The target is a transposase from Pseudomonadota: RVHPSDALRSIPGIGATLAPLLIGVLGYAKRFRNKDHIRGFCGMFPTRSSSGGIEKPGQRLTKSGSDRVKRALYIAADVARKIDPDLAAVYWRLMVNKGHHHKQAICAVATRLINRIYRVLKTGEPYVLRDQEGNSISVQEGKRIVAAQFKVPLEVRQSRRNQPMPEPA

The starting binder is a nanobody, numbered sequentially along its chain: QLQLVESGGGLVQPGGSLRLSCEASGFIPDEYVDYWYRQAPGKQRELVAFINSIGQIVYADSVKGRFTISRDNAKNTVYLQMNSLRPEDTAIYYCAKSLILGRRIRTYWGKGTPVTVSS

Predicted complex (target, then binder):
Amino acid sequence: RVHPSDALRSIPGIGATLAPLLIGVLGYAKRFRNKDHIRGFCGMFPTRSSSGGIEKPGQRLTKSGSDRVKRALYIAADVARKIDPDLAAVYWRLMVNKGHHHKQAICAVATRLINRIYRVLKTGEPYVLRDQEGNSISVQEGKRIVAAQFKVPLEVRQSRRNQPMPEPA
Amino acid sequence: QLQLVESGGGLVQPGGSLRLSCEASGFIPDEYVDYWYRQAPGKQRELVAFINSIGQIVYADSVKGRFTISRDNAKNTVYLQMNSLRPEDTAIYYCAKSLILGRRIRTYWGKGTPVTVSS
């Protein structure tokens, strides 16, 4: 069984800086009870920044600590979608087929990344990156598969990366 | 049985127009990304345009302002209106449909329709 920080770093997108931050902020798996906690960290509807994220008495995240974790998870999701074929598929469907903005698609990827984080913290077992047939693959092979098989046209990324996020219906 | 059939290709002079059609059989409308690709002799197949399941459209820079993709869900048909044609538009044009199926992008291709633009 590996150290929790080392186990988290097995997840593509989670490096040496983010892994200890996640351990320090989230604690071991007991704070991470369900998907609603995951959605809260993703910030799918974060239009009220004046509302601080206080989780429980006596041991609360500051607003700057919560924002730092959200930014780090966003960056990690953007890295992970370029490596993990399953996350690349989520991103492609939302961006290319469903016309979501980049930020919306990244939040959906971040939700799946949080599920990977939760499982690693709960089990202590490292994440295994896999291709579409279920075979274990390296990060380099994952990047090659995603670049070759889950291409998102530049025109799609440019048109949606620079526009305001649409309001919910 | 799933089938994509292109039509409307042919020979045209520079500056002319053509309208390509892609009739789909067995596909559920509005589930797929609908594409037009083209392949000139000796070149790789390249994207021309697509229209996705919610009606958003993307064009390659080389055809913006000249080509228009559209879709008629009642006829299960996708169109490519090509205006102001140039010799460099000469290619075999293919329609395609894609979606995520399982862990992959699944793409279905038509057989292609040739377009020749010559002076």

All structures and outcomes here are model predictions, not experimental results.

The first round tries S53E+I54Q in the binder's CDR2. Ser53 hydrogen-bonds to target Asn97 and Lys98, and Ile54 rests against that lysine. Is the variant predicted to bind worse than the starting design? Yes, far worse. No reliable binding pose emerges, perhaps because glutamate cannot fit where the small serine makes its close hydrogen bonds. The starting design remains the incumbent.

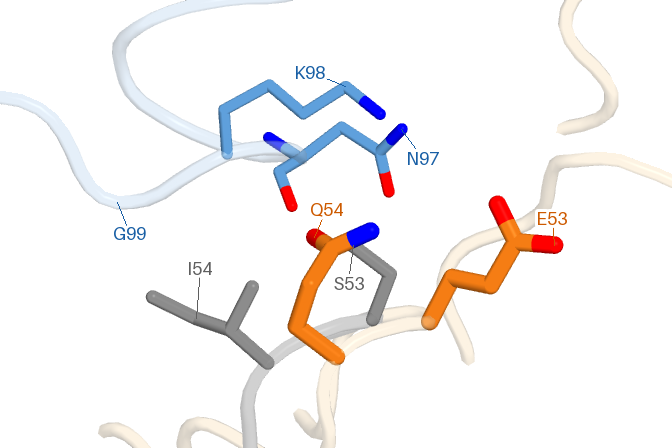
S53E+I54Q beside target Asn97, Lys98 and Gly99, with old side chains gray, new ones orange and target residues blue. Only one of the repeated predictions is pictured each time, with dashes for its possible hydrogen bonds; the discussion ignores those that don't recur across predictions.

Binder Glu31 and Ser53 both hydrogen-bond to target Asn97, the former through its backbone. Gain, loss or no change from E31D+S53F? A large predicted loss. The model cannot place the binder with confidence. Phenylalanine's bulk and missing hydroxyl are plausible culprits, though neither mutation is tested alone.

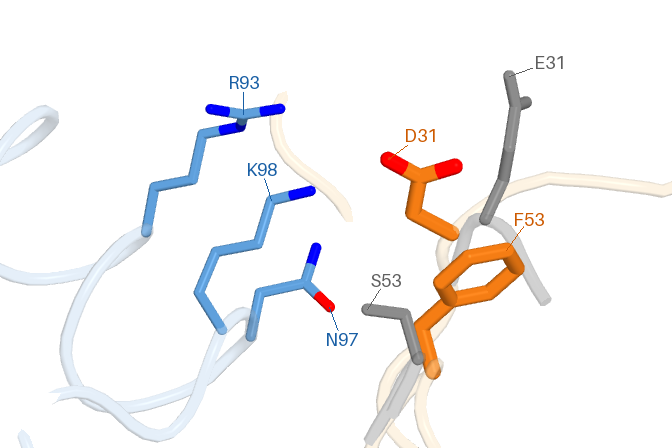
E31D+S53F near target Arg93, Asn97 and Lys98.

E31P+R103M changes Glu31 again, along with CDR3's Arg103, which forms a salt bridge with target Asp86 and hydrogen-bonds to the backbone of Asp131 and Gln132. Weaker or stronger? Much weaker, by prediction. No dependable complex forms. Methionine lacks arginine's charge and hydrogen-bond donors, while proline may distort the backbone facing target Asn97.

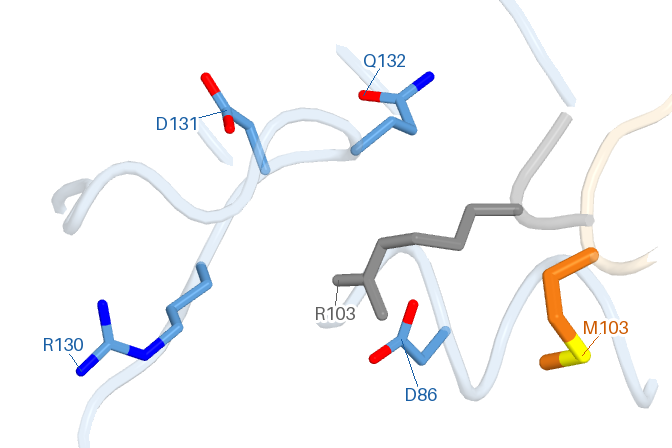
R103M, overlaid on the earlier design's pose, with target Asp86, Asp131 and Gln132.

I54E+Y59E replaces binder Ile54, which lies against target Lys98, and Tyr59, which only grazes target Glu155. True or false: variant and incumbent bind about equally? False; the variant is predicted to bind worse. Glu54 gains a salt bridge to Lys98, but binder Glu31, Ser98 and Ile100 lose contacts with target Asn97, Trp92 and Arg93, respectively. The new charge pair apparently cannot make up for them.

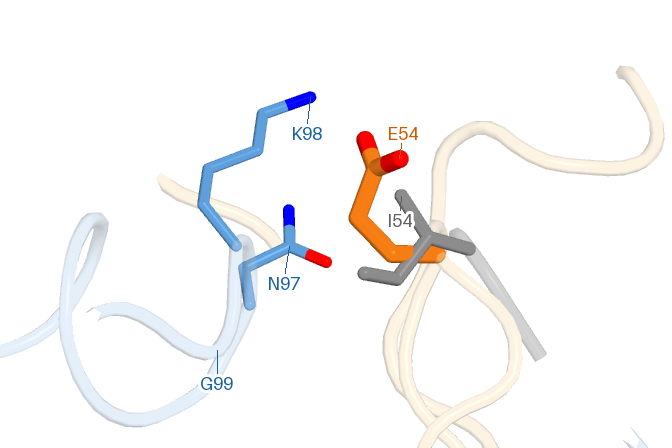
I54E beside target Asn97, Lys98 and Gly99.

S98A+I105L alters two CDR3 residues that sit against target Trp92, with Ile105 also meeting target Phe150. Does this make a worse binder? No, it is predicted to bind better, and it becomes the incumbent. Both new residues keep those contacts, and binder Ile100 now reaches Phe150 too. The pair probably improves the nonpolar fit around the aromatic rings.

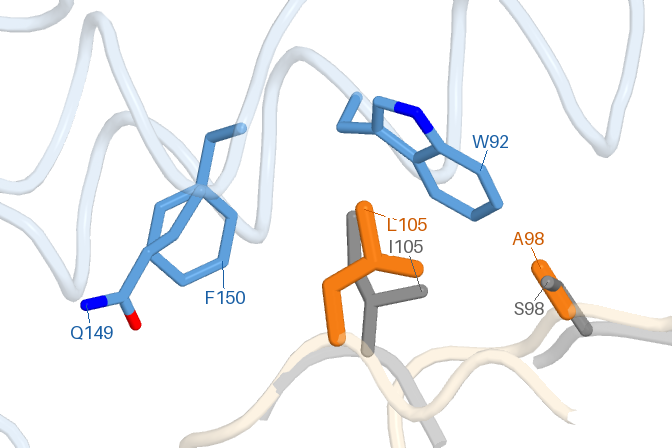
S98A+I105L with target Trp92, Gln149 and Phe150.

Binder Tyr32 brushes target Asn97, while Arg103 holds target Asp86, Asp131 and Gln132. Does Y32F+R103N bring a gain, a loss or no change? A large computed loss. Phe32 stays peripheral, and Asn103 trades the arginine's contacts for a backbone hydrogen bond to target Arg93. Despite some new contacts elsewhere, binder Glu31 and Ser53 lose hydrogen bonds. A short, neutral asparagine likely cannot replace arginine's charged reach.

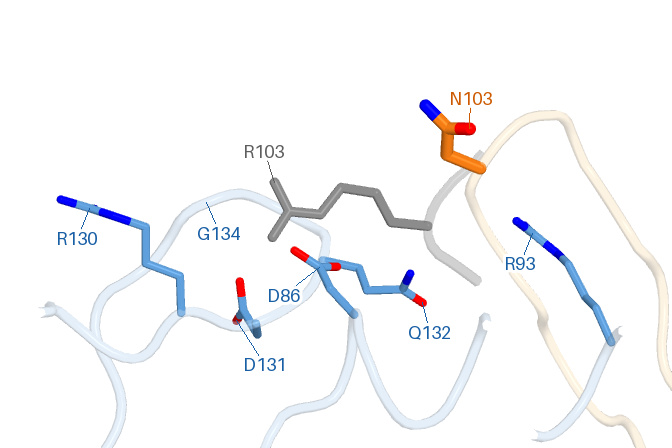
R103N among target Asp86, Arg93, Asp131 and Gln132.

A98S+I100V restores serine beside target Trp92 and shortens binder Ile100, which nestles among target Ala89, Trp92, Arg93 and Phe150. Is binding weaker or stronger? Far weaker in the model. Ser98 still meets Trp92, but Val100 retains only that tryptophan, suggesting valine is too short to fill the space.

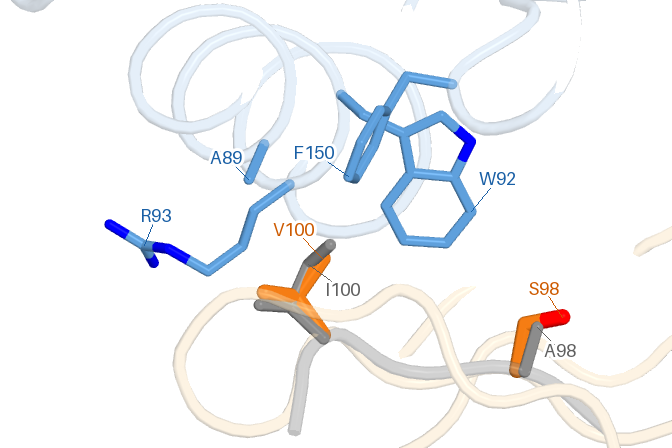
A98S+I100V with target Ala89, Trp92, Arg93 and Phe150.

E31S+Q56T changes binder Glu31, whose backbone bonds to target Asn97, and Gln56, which touches target Gly99 and hydrogen-bonds to Arg160. Is it true that binding stays about equal? No, predicted binding is worse. Ser31 preserves the backbone bond, but Thr56 has no lasting contact, and binder Ile100 slips off target Phe150. Threonine probably lacks the length to reach Arg160.

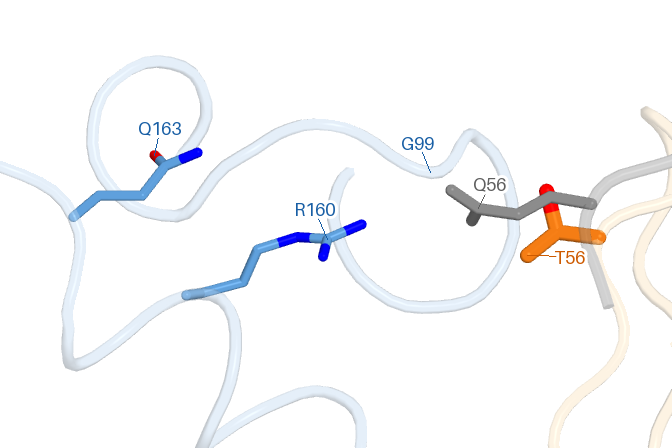
Q56T near target Gly99, Arg160 and Gln163.

N52M+R103P replaces binder Asn52, which hydrogen-bonds to the backbone of target Val96 and Asn97, and Arg103, the partner of target Asp86. Is this binder worse than the incumbent? Yes, it is expected to be far worse. Its placement becomes uncertain. Neither new side chain can donate a hydrogen bond, so both anchors may be lost together.

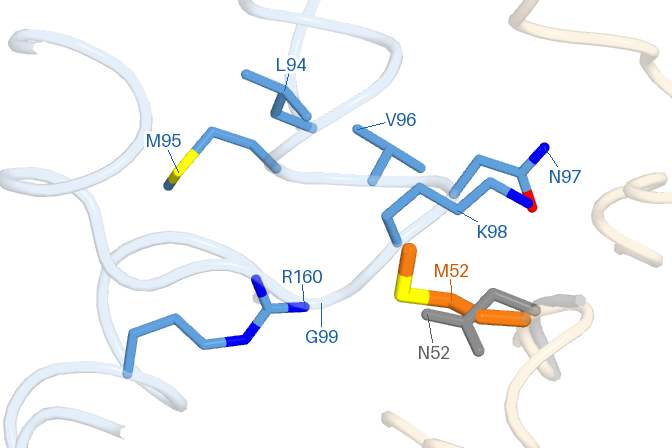
N52M, overlaid on the earlier design's pose, with target Val96, Asn97 and Lys98.

Binder Phe50 leans on target Val96 and Val156, near Asn52's bonds to the target backbone. Gain, loss or no change from F50I+N52E? A large loss is predicted. Ile50 hardly reaches the valines. Glu52 touches Val96 and forms a salt bridge with target Arg160, but Asn52's hydrogen bonds disappear, as do some from binder Glu31 and Ser53. The salt bridge seems a poor substitute for that network.

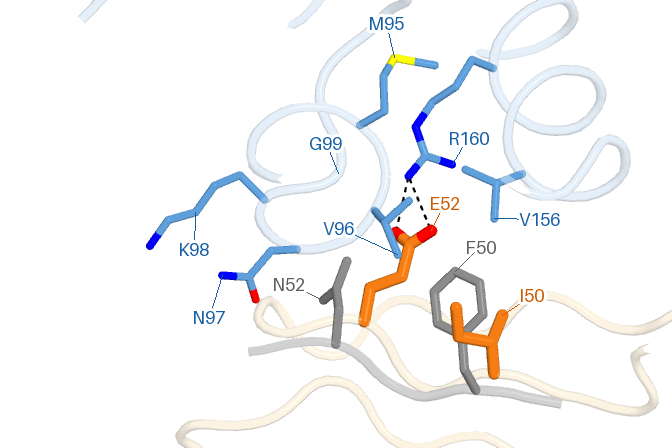
F50I+N52E with target Val96, Asn97, Val156 and Arg160.

Binder Arg104 lies along target Gln132 and pairs with Glu133, while Leu105 contacts target Trp92 and Phe150. Weaker or stronger with R104E+L105R? Weaker, the model predicts. Glu104 loses the salt bridge, and binder Ala98 leaves Trp92. Arg105 keeps the aromatic contacts and bonds to target Gln149's backbone, and binder Glu31 gains salt bridges to target Arg93 and Lys98. Placing a negative charge near Glu133 may help outweigh those additions.

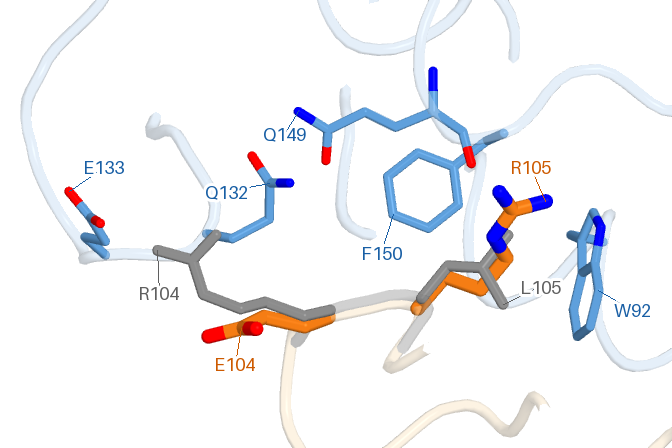
R104E+L105R with target Trp92, Glu133, Gln149 and Phe150.

V33T+N52Y changes binder Val33, seated against target Trp92, Val96 and Asn97, and the backbone-binding Asn52. True or false: the variant matches the incumbent? False; its predicted binding is far worse. The model finds no convincing arrangement. Tyrosine may be too bulky for asparagine's place, while threonine brings a hydroxyl into largely nonpolar surroundings.

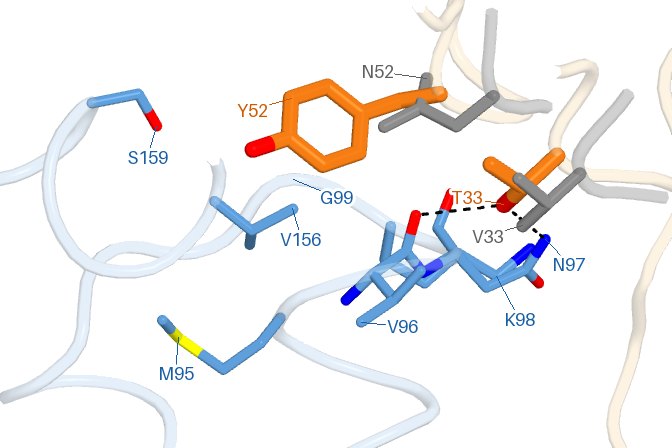
V33T+N52Y near target Val96, Asn97 and Val156.

Q56E+A98S alters the binder glutamine that meets target Gly99 and Arg160, and the alanine against target Trp92. Does it bind worse? No, about the same by prediction, and the incumbent stays. Glu56 forms a salt bridge with Arg160, and Ser98 still touches Trp92. Both swaps roughly preserve size and appear tolerable, although opposing effects could be cancelling.

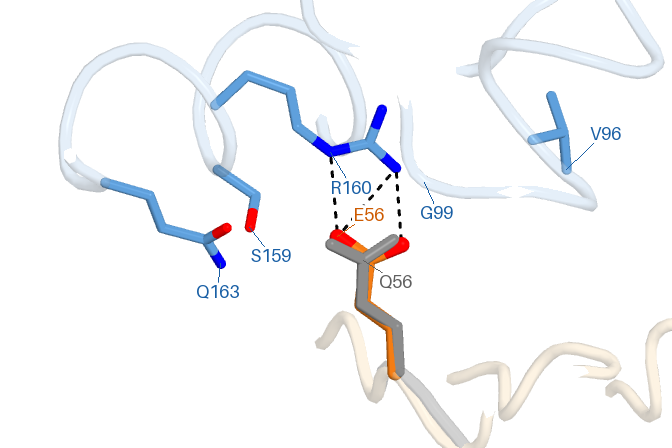
Q56E beside target Gly99, Ser159 and Arg160.

R104L+L105V removes the binder arginine paired with target Glu133 and shortens the leucine against target Trp92 and Phe150. Gain, loss or no change? A predicted loss. Val105 keeps both aromatic contacts and Leu104 touches target Gln132, but the salt bridge is gone. Binder Glu31 and Ser53 also lose hydrogen bonds as other contacts form. As with R104E+L105R, the missing positive charge at 104 may contribute.

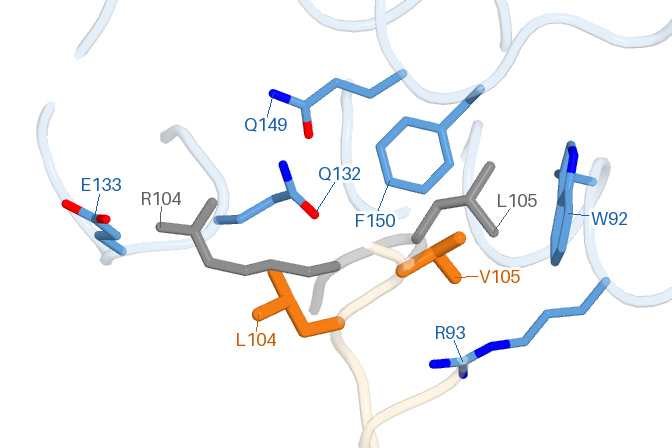
R104L+L105V with target Trp92, Gln132, Glu133 and Phe150.

Binder Ala98 sits against target Trp92, and Arg103 pairs with target Asp86. Does A98W+R103Y make binding weaker or stronger? Much weaker, as computed. No trustworthy pose results. Tryptophan probably overcrowds a spot suited to alanine or serine, and tyrosine cannot supply the salt bridge.

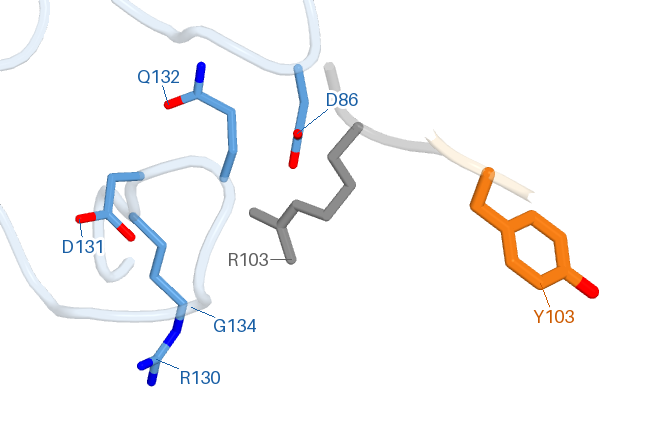
R103Y, overlaid on the earlier design's pose, with target Asp86, Asp131 and Gln132.

Y35F+F50L changes binder Tyr35, which skims target Trp92 and Val96, and Phe50, which rests on target Val96 and Val156. True or false: binding is about unchanged? False; the variant is predicted to bind better and becomes the incumbent. Phe35 remains marginal and Leu50 only brushes Val156, so their contacts do not explain the gain.

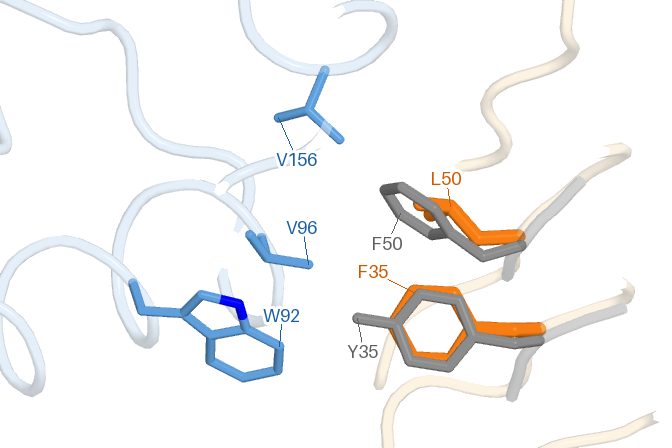
Y35F+F50L near target Trp92, Val96 and Val156.

Which design comes out best? It carries Y35F+F50L+S98A+I105L and is predicted to bind better than the start: QLQLVESGGGLVQPGGSLRLSCEASGFIPDEYVDFWYRQAPGKQRELVALINSIGQIVYADSVKGRFTISRDNAKNTVYLQMNSLRPEDTAIYYCAKALILGRRLRTYWGKGTPVTVSS

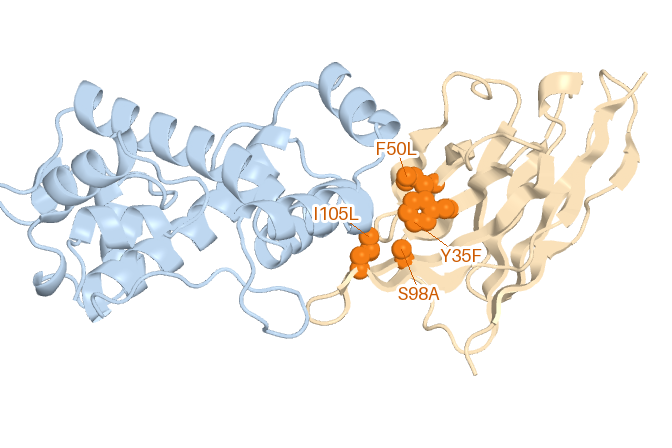
The whole final complex, with the target pale blue, the binder pale orange and side chains that differ from the start as orange spheres.

What does this target want from a binder? The predictions favor small polar residues, Asn52 and Ser53, that hydrogen-bond to the target's Val96 to Lys98 stretch. Around target Trp92 and Phe150, they favor a nonpolar cluster of binder Val33, a small Ala98, a full-length Ile100 and Leu105. Binder Arg103 and Arg104 supply positive charges for target Asp86 and Glu133, and glutamine or glutamate at binder position 56 reaches target Arg160. The binder's Phe35 and Leu50 are favored together, for unclear reasons.

Because the mutations come in pairs, each residue's role is an inference. Still, the predictions argue against enlarging binder positions 52, 53 or 98, shortening 56 or 100, replacing the arginines at 103 or 104, or adding a salt bridge at the expense of existing hydrogen bonds and packing.